Researcher: The target is the DUF1376 domain-containing protein from Bacteria. Both chains are numbered sequentially.
Target sequence: MAKTPHIDIWMPLLIGDFRRDTYDMSPECGWMYLQLLIALWQNDGQISSAEDDLANICRATRAQWDRNKMKLSRLFYVGQGFWMHNGVREQLERAKRVSEARRVAGKISSEKRWGKKPDLRVIK
Starting nanobody: QVQLQESGGGLVQAGGSLRLSCAASGSTFSDYNMGWYRQAPGKQRELVAVINDRGTDYADSVKGRFTISRDNAKNTVYLQMDSLRPEDTAVYYCNAVPYSSPSQQYWGQGTQVTVSS

Predicted structure:
Amino acid sequence: MAKTPHIDIWMPLLIGDFRRDTYDMSPECGWMYLQLLIALWQNDGQISSAEDDLANICRATRAQWDRNKMKLSRLFYVGQGFWMHNGVREQLERAKRVSEARRVAGKISSEKRWGKKPDLRVIK
Amino acid sequence: QVQLQESGGGLVQAGGSLRLSCAASGSTFSDYNMGWYRQAPGKQRELVAVINDRGTDYADSVKGRFTISRDNAKNTVYLQMDSLRPEDTAVYYCNAVPYSSPSQQYWGQGTQVTVSS
């Protein structure tokens, strides 16, 4: 599992997508949605589909989970015991590509500087 | 309580196409997360495609070749499979997960797809 840089510090949030997906939510439900997105971001795009685990991720009582779970569950995909989110998966993949490109560019720049030694024999 | 029946499998040559159907019956019910999975001999069952009221998603191995869709009036989900390869050979299963009970899963009996070289 490739490590995404800054995964514990920040997460990209597409404002238009977030507003569209939460337009009919209570503030409680919208906050729960944000907690689920953060958990997905930090767990490489997959979290448990067990309802107790999901409620705990949302920092919700079971009653809060029960009243919000229908709106929340329609925004996620479920496969083989995991919840997934296409938007988070796409952002994780983009973040990994950017991190790898910066690592490669830094290596190339270092190699160019190291490989261009001055020719001391020509100084005479 | 939902009952799922797959159909449309069969033998097809590589490069060919098949369309799978999954008909749902058995309840007046809330919306479901629907999906297609497949299992090749000796392999674990793997996700192929999912559809819900927000949209669709696909396994990387089938993106651009497979299309999931649904017809709410017919209570049926489809998987259009194009540019088939021998490695797509598997039993394909329909799956339903109700929004109201997201820890529950319902499965069909499966339909065999065999892609010859």
Everything said here about structure and binding is computed, from predicted complexes judged at their interfaces, and none of it is measured. The first mutant is N33M, in CDR1. What does it do?

Modeller: In the starting design, the binder's Asn33 uses its side chain to hydrogen-bond to the backbone of the target's Phe76. With methionine there, predicted binding is unchanged, so the starting design remains the best design so far. Met33 lies against the target's Tyr77 and Val78 instead. A likely reading is that the greasy contact gained roughly pays for the polar one lost.

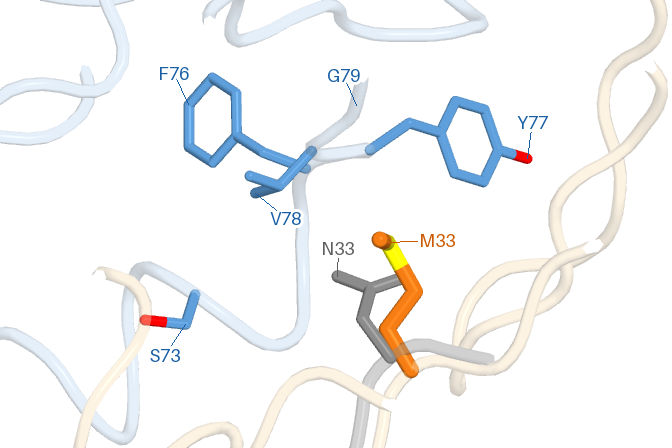
Close-up of N33M, with the old side chain in gray, the new one in orange and the target's Ser73, Phe76, Tyr77, Val78 and Gly79 in blue. Dashes in these pictures mark polar contacts in a single prediction; the description keeps to bonds found in a majority of the models.

Researcher: Next, two changes together: Y58D in CDR2 and Y99D in CDR3. What do those tyrosines do beforehand?

Modeller: The binder's Tyr58 only grazes the target's Arg89. Tyr99 does more: it rests on the target's Ser73 and Arg74, and its backbone hydrogen-bonds to Ser73. The double mutant is predicted to bind much worse and is dropped. Neither new aspartate is placed reliably by the model. Probably a small, charged side chain can't replace the broad aromatic surface of tyrosine, though the pair doesn't show which change costs more.

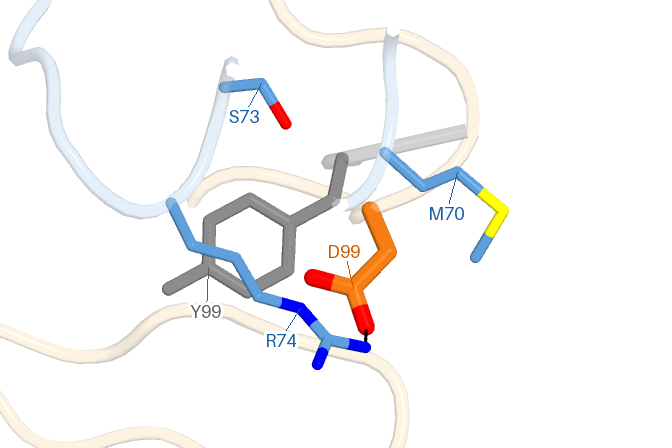
Close-up of Y99D beside the target's Met70, Ser73 and Arg74.

Researcher: Then V50T in CDR2 with P102D in CDR3, again on the starting design.

Modeller: The binder's Val50 sits against the target's Tyr77, while Pro102 nestles among Glu51, Ser73 and Trp83 of the target. Together the changes are predicted to impair binding, and the starting design stays in place. Neither new side chain has a dependable position. One plausible cause is charge: Asp102 would bring a negative group to a spot that already holds the target's Glu51. The share owed to V50T is unknown.

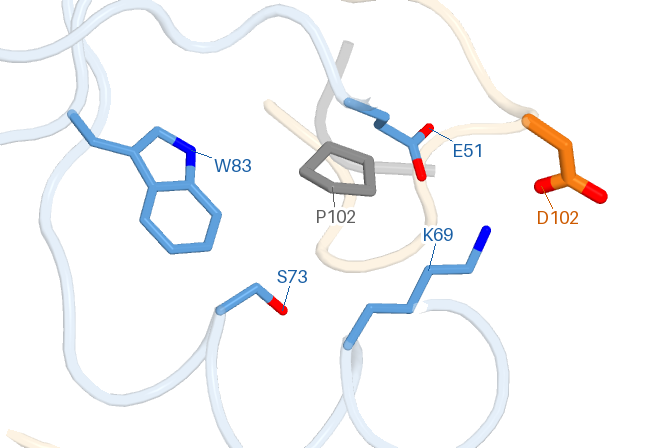
Close-up of P102D, laid onto the earlier design's pose, with the target's Glu51, Lys69, Ser73 and Trp83.

Researcher: Back to position 99 in CDR3, now with a single change, Y99M. Does methionine serve there?

Modeller: The tyrosine it replaces covers the target's Ser73 and Arg74 and makes a backbone hydrogen bond to Ser73. The mutant ranks level with the best design so far, which is kept. Met99 holds the same backbone bond, still covers both residues and also reaches the target's Met70. This suggests that a large, flexible nonpolar side chain can fill the space as well as an aromatic one.

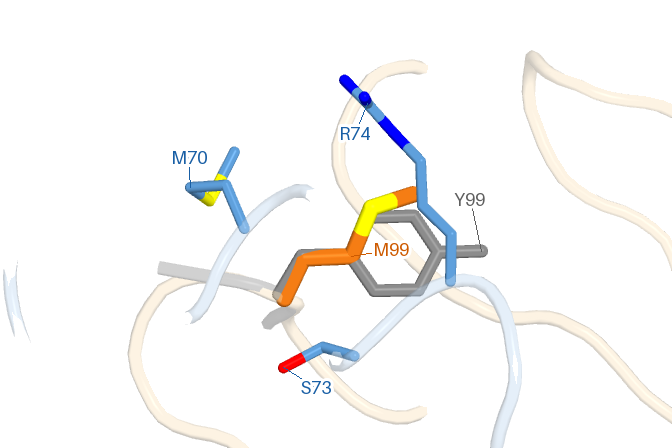
Close-up of Y99M with the target's Met70, Ser73 and Arg74.

Researcher: Position 33 in CDR1 again, this time N33Q. The amide stays and the side chain grows longer.

Modeller: The shorter Asn33 has its one side-chain hydrogen bond, to the backbone of the target's Phe76. N33Q is predicted to improve binding by a large margin, and it is carried forward as the best design so far. Gln33 lies along the target's Tyr77 and Val78 and hydrogen-bonds to the backbone of Val78. Methionine made similar nonpolar contacts without that bond, so the likely advantage of glutamine is that it combines reach with polarity. Nearby, the binder's Gln105 and Trp107 also pick up contacts with the target's Gly79 and Gln80.

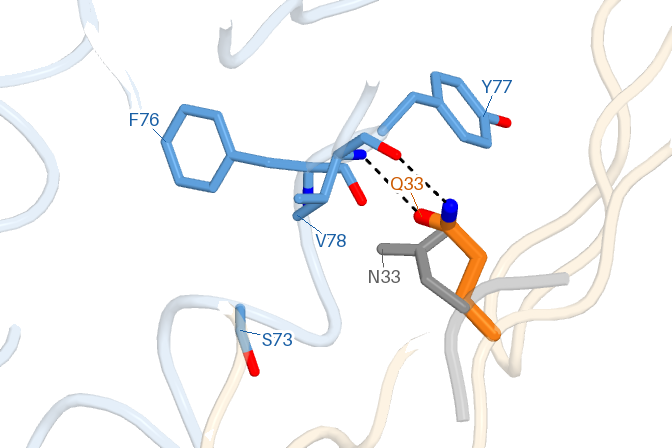
Close-up of N33Q with the target's Ser73, Phe76, Tyr77 and Val78.

Researcher: With Gln33 in place, consider Q33L together with N52L, so leucine enters both CDR1 and CDR2.

Modeller: Gln33 has the contacts just described. The binder's Asn52 hydrogen-bonds through its side chain to the backbone of the target's Arg74 and Phe76, and lies against Tyr77. The double mutant is predicted to destabilize the complex severely, so the Gln33 design is retained. Neither leucine is positioned with confidence. Leucine can't form side-chain hydrogen bonds, which probably leaves polar backbone groups on the target unsatisfied. The two changes can't be weighed separately.

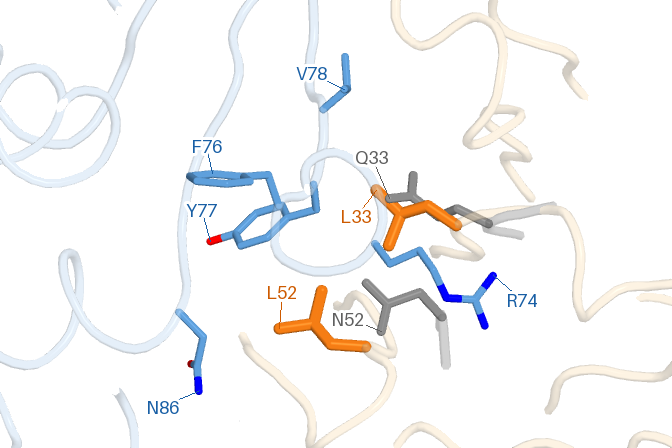
Close-up of Q33L and N52L with the target's Arg74, Phe76, Tyr77, Val78 and Asn86.

Researcher: What about D31S in CDR1 paired with Y99F in CDR3?

Modeller: The binder's Asp31 has only a marginal contact with the target's Arg74. Tyr99 now rests on Arg74 and keeps its backbone hydrogen bond to the target's Ser73. Predicted binding is reduced, and the pair is set aside. Ser31 has no lasting contact with the target, whereas Phe99 keeps the backbone bond and lies on both Ser73 and Arg74. These contacts don't account for the drop, and the pair alone can't say which change is responsible.

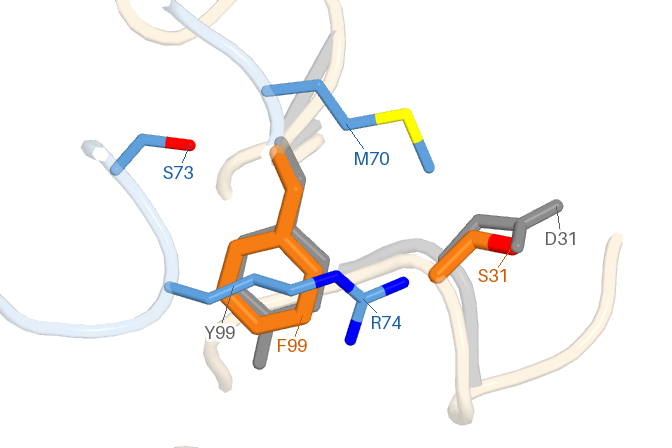
Close-up of D31S and Y99F with the target's Met70, Ser73 and Arg74.

Researcher: Two neighbours in CDR2 come next, T56G and D57Y. The second gives up a charge.

Modeller: It gives up a salt bridge too: the binder's Asp57 pairs with the target's Arg89 while touching Tyr77 and Asn86. Thr56 contributes a backbone hydrogen bond to the target's Tyr77. Even so, the double mutant ranks much better and becomes the best design so far. Tyr57 spreads over the target's Tyr77, Met84, Asn86 and Arg89, and the backbone of Gly56 now bonds to Asn86. The binder's Leu47, a framework residue, gains contact with the target's Gln80. The broad aromatic surface of Tyr57 may outweigh the lost salt bridge, but the credit belongs to the pair.

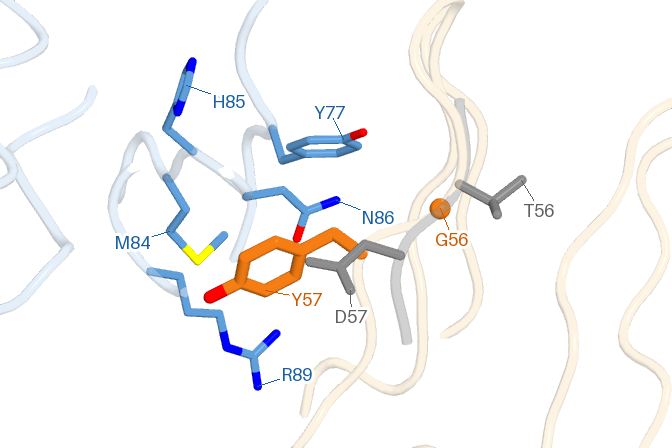
Close-up of T56G and D57Y with the target's Tyr77, Met84, His85, Asn86 and Arg89.

Researcher: On that new background, try P102F in CDR3. Is there room for a larger ring?

Modeller: Pro102 of the binder touches the target's Ser73 and Trp83. Swapping it for phenylalanine leaves predicted binding unchanged, and proline is kept. There is room: Phe102 reaches the target's Glu51, Leu54, Trp65, Ser73 and Trp83. Meanwhile the binder's Tyr37 loses its contacts with the target's Gln80, and Leu47 loses its backbone hydrogen bond there. The added nonpolar contact is probably offset by those losses.

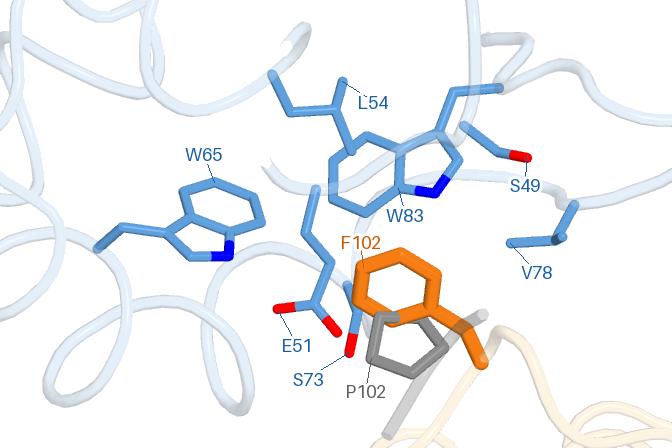
Close-up of P102F with the target's Ser49, Glu51, Leu54, Trp65, Ser73, Val78 and Trp83.

Researcher: Now V50Y in CDR2 with S100F in CDR3, two small side chains exchanged for aromatic ones.

Modeller: The binder's Val50 lies against the target's Tyr77, and Ser100 just brushes Lys69 and Met70. This mutant is predicted to bind far worse, and both changes are discarded. Oddly, Tyr50 still meets Tyr77, and Phe100 brushes the same two residues as before. What disappears is elsewhere: Leu47's contacts with the target's Gln80 and Asn52's hydrogen bond to Tyr77. Extra bulk may disturb the fit nearby, but the contacts don't fully explain so large a fall or say which change drives it.

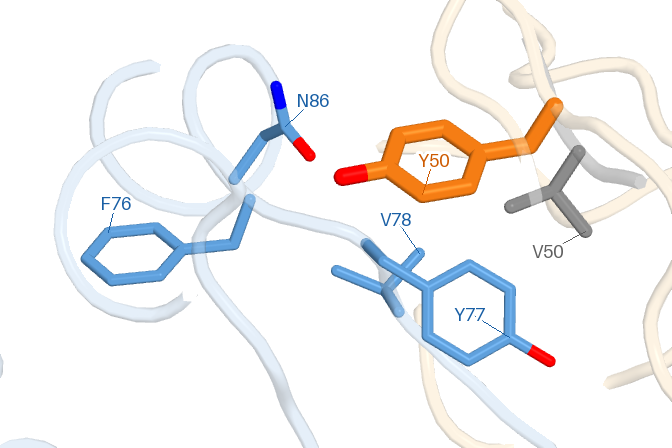
Close-up of V50Y with the target's Phe76, Tyr77, Val78 and Asn86.

Researcher: Y99F appeared earlier alongside D31S. What happens when it is made alone, on the current best?

Modeller: Tyr99 still rests on the target's Arg74, with its backbone bonded to Ser73. As a single change, Y99F ranks neither better nor worse, and tyrosine stays. Phe99 keeps the backbone bond and touches both Ser73 and Arg74. The tyrosine hydroxyl therefore seems dispensable. That shifts suspicion for the earlier loss towards D31S, though only tentatively, because the CDR2 background has changed since.

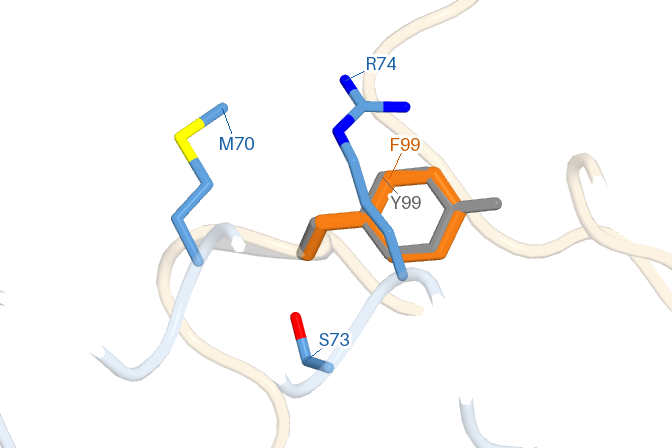
Close-up of Y99F alone with the target's Met70, Ser73 and Arg74.

Researcher: Then Y57T in CDR2 with Y99P in CDR3. One touches the newly placed tyrosine.

Modeller: Tyr57 of the binder covers the target's Tyr77, Met84, Asn86 and Arg89, while Tyr99 has the role just described. Predicted binding is sharply reduced, and both tyrosines are kept. Thr57 hydrogen-bonds to Asn86 and Arg89 but touches only Tyr77 with its surface. Pro99 retains the contacts listed for Tyr99. Loss of the aromatic surface at 57 is the likelier cause, though Y99P isn't cleared, since the two were changed together.

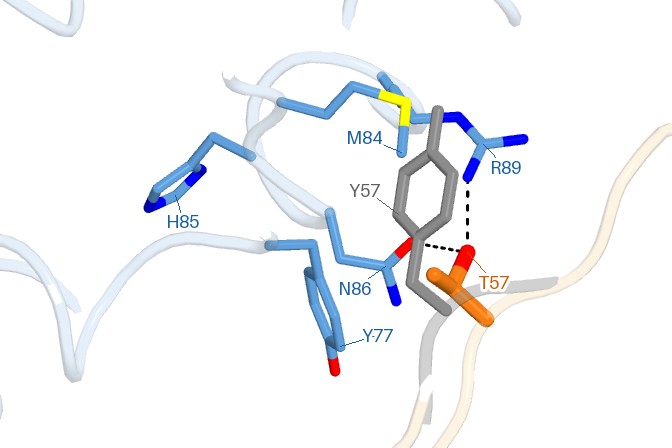
Close-up of Y57T with the target's Tyr77, Met84, His85, Asn86 and Arg89.

Researcher: D53N in CDR2 removes a negative charge. How much does that matter?

Modeller: Asp53 of the binder forms a salt bridge with the target's Arg74. Without it, predicted binding is essentially unchanged, and aspartate remains in the best design so far. Asn53 merely skims Arg74. The salt bridge appears to add little here, perhaps because it is offset by the cost of stripping water from both charges.

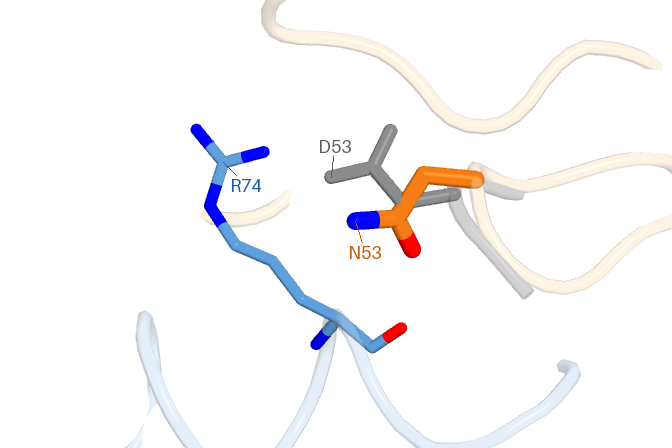
Close-up of D53N beside the target's Arg74.

Researcher: Position 52 in CDR2 once more, now as a single change: N52Y.

Modeller: Asn52 is busy. Its side chain hydrogen-bonds to the backbone of the target's Arg74 and Phe76 and to Tyr77, which it also touches. N52Y is predicted to impair binding, so asparagine stays. Tyr52 covers the target's Leu75, Phe76 and Tyr77 and bonds to Asn86, but those earlier hydrogen bonds are gone. A compact polar side chain seems to suit this spot better than a bulky aromatic one, even when the latter touches more surface.

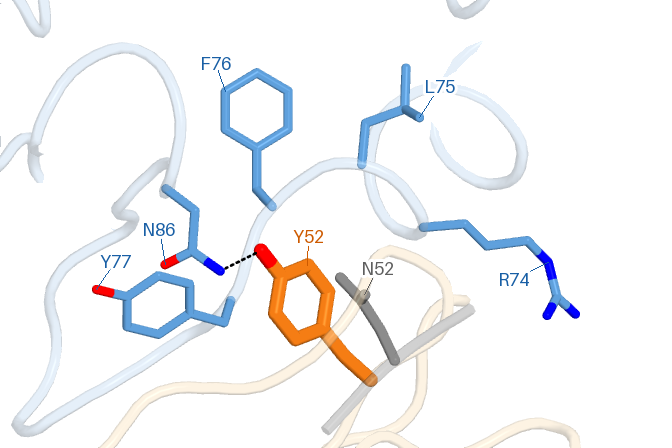
Close-up of N52Y with the target's Arg74, Leu75, Phe76, Tyr77 and Asn86.

Researcher: And G56N, which puts a side chain back beside Tyr57 in CDR2?

Modeller: Gly56 offers the target only its backbone, bonded to Asn86. The mutant ranks worse, and glycine is retained. Asn56 makes backbone hydrogen bonds to both Tyr77 and Asn86 of the target, yet other bonds vanish: Leu47's to Gln80, and those of Asn52 and Gly55 to Tyr77. Any side chain at 56 may crowd this close-fitting stretch, which is an inference from size alone.

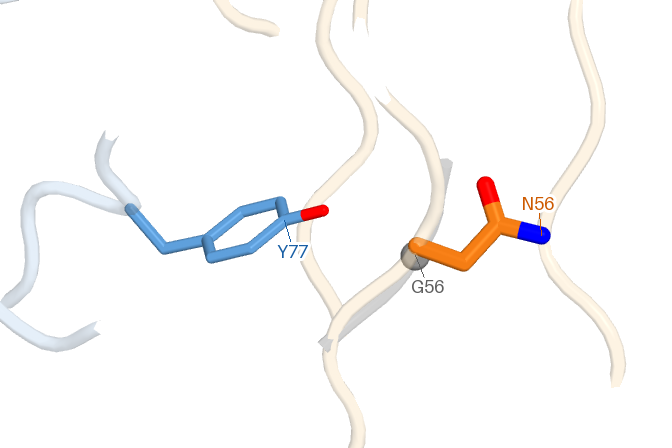
Close-up of G56N beside the target's Tyr77.

Researcher: Consider G56T with P98D, which restores the original threonine in CDR2 and adds a charge in CDR3.

Modeller: Gly56 has its backbone bond to the target's Asn86, and Pro98 has no steady contact with the target. Together these changes are predicted to weaken binding, and neither is adopted. Thr56 bonds through its backbone to Tyr77 instead of Asn86, and Asp98 still makes no steady contact. Leu47 also loses its hold on the target's Gln80. The result fits the idea that position 56 prefers no side chain, but P98D may share the blame.

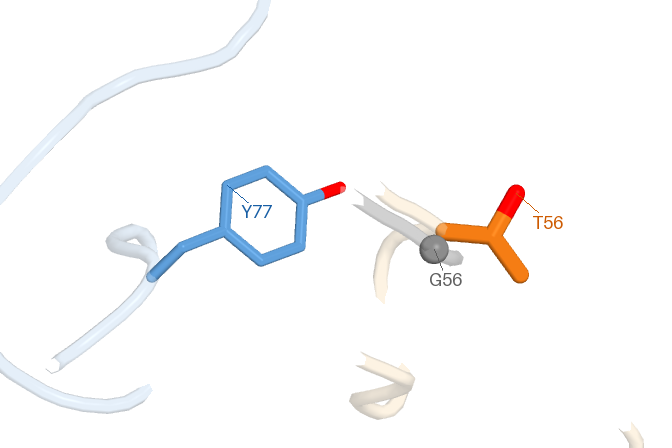
Close-up of G56T beside the target's Tyr77.

Researcher: Which design stands as the overall best, and what does it teach about this target?

Modeller: The overall best is the starting nanobody with N33Q, T56G and D57Y, and it is predicted to bind far better than the start.
Final design: QVQLQESGGGLVQAGGSLRLSCAASGSTFSDYQMGWYRQAPGKQRELVAVINDRGGYYADSVKGRFTISRDNAKNTVYLQMDSLRPEDTAVYYCNAVPYSSPSQQYWGQGTQVTVSS

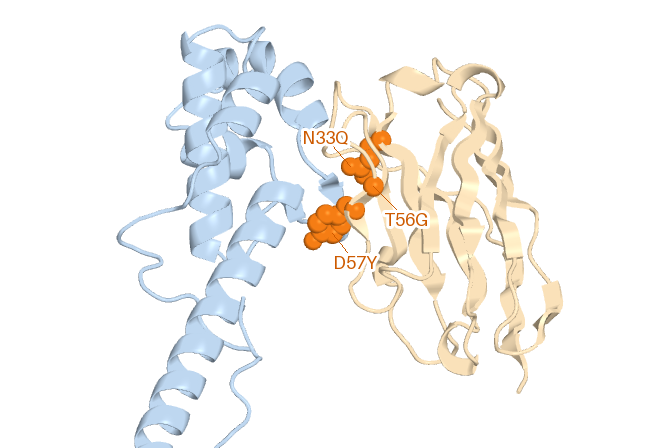
The whole final complex, with the target in pale blue, the binder in pale orange and the side chains that differ from the start as orange spheres.

Researcher: So what should a binder offer this surface?

Modeller: The predictions favor a binder that lies along the target's strand from Tyr77 to Gly79 and reaches out to Arg74, Asn86 and Arg89. At position 33, they favor a side chain that is both long and polar: glutamine outranks asparagine, and methionine gains nothing over asparagine. At 52, asparagine looks best kept for its hydrogen bonds, since tyrosine alone does worse and leucine fails in a pair.

At 57, a broad aromatic side chain is favored over a salt bridge to Arg89, with glycine beside it at 56. Those two arrived together, so their shares stay unknown, but asparagine at 56 is worse by itself. At 99, a sizeable nonpolar or aromatic side chain suffices: tyrosine, phenylalanine and methionine rank alike. At 102, proline and phenylalanine do equally well beside Trp83.

Aspartate at 99 or 102 is best avoided, though each was tried only with a partner. Val50 is also safer left alone, with the same caveat. Finally, a charge pair isn't automatically worth protecting: losing the one between the binder's Asp53 and the target's Arg74 changes nothing in the predictions. Here, close fit and well-placed hydrogen bonds to the strand appear to count for more.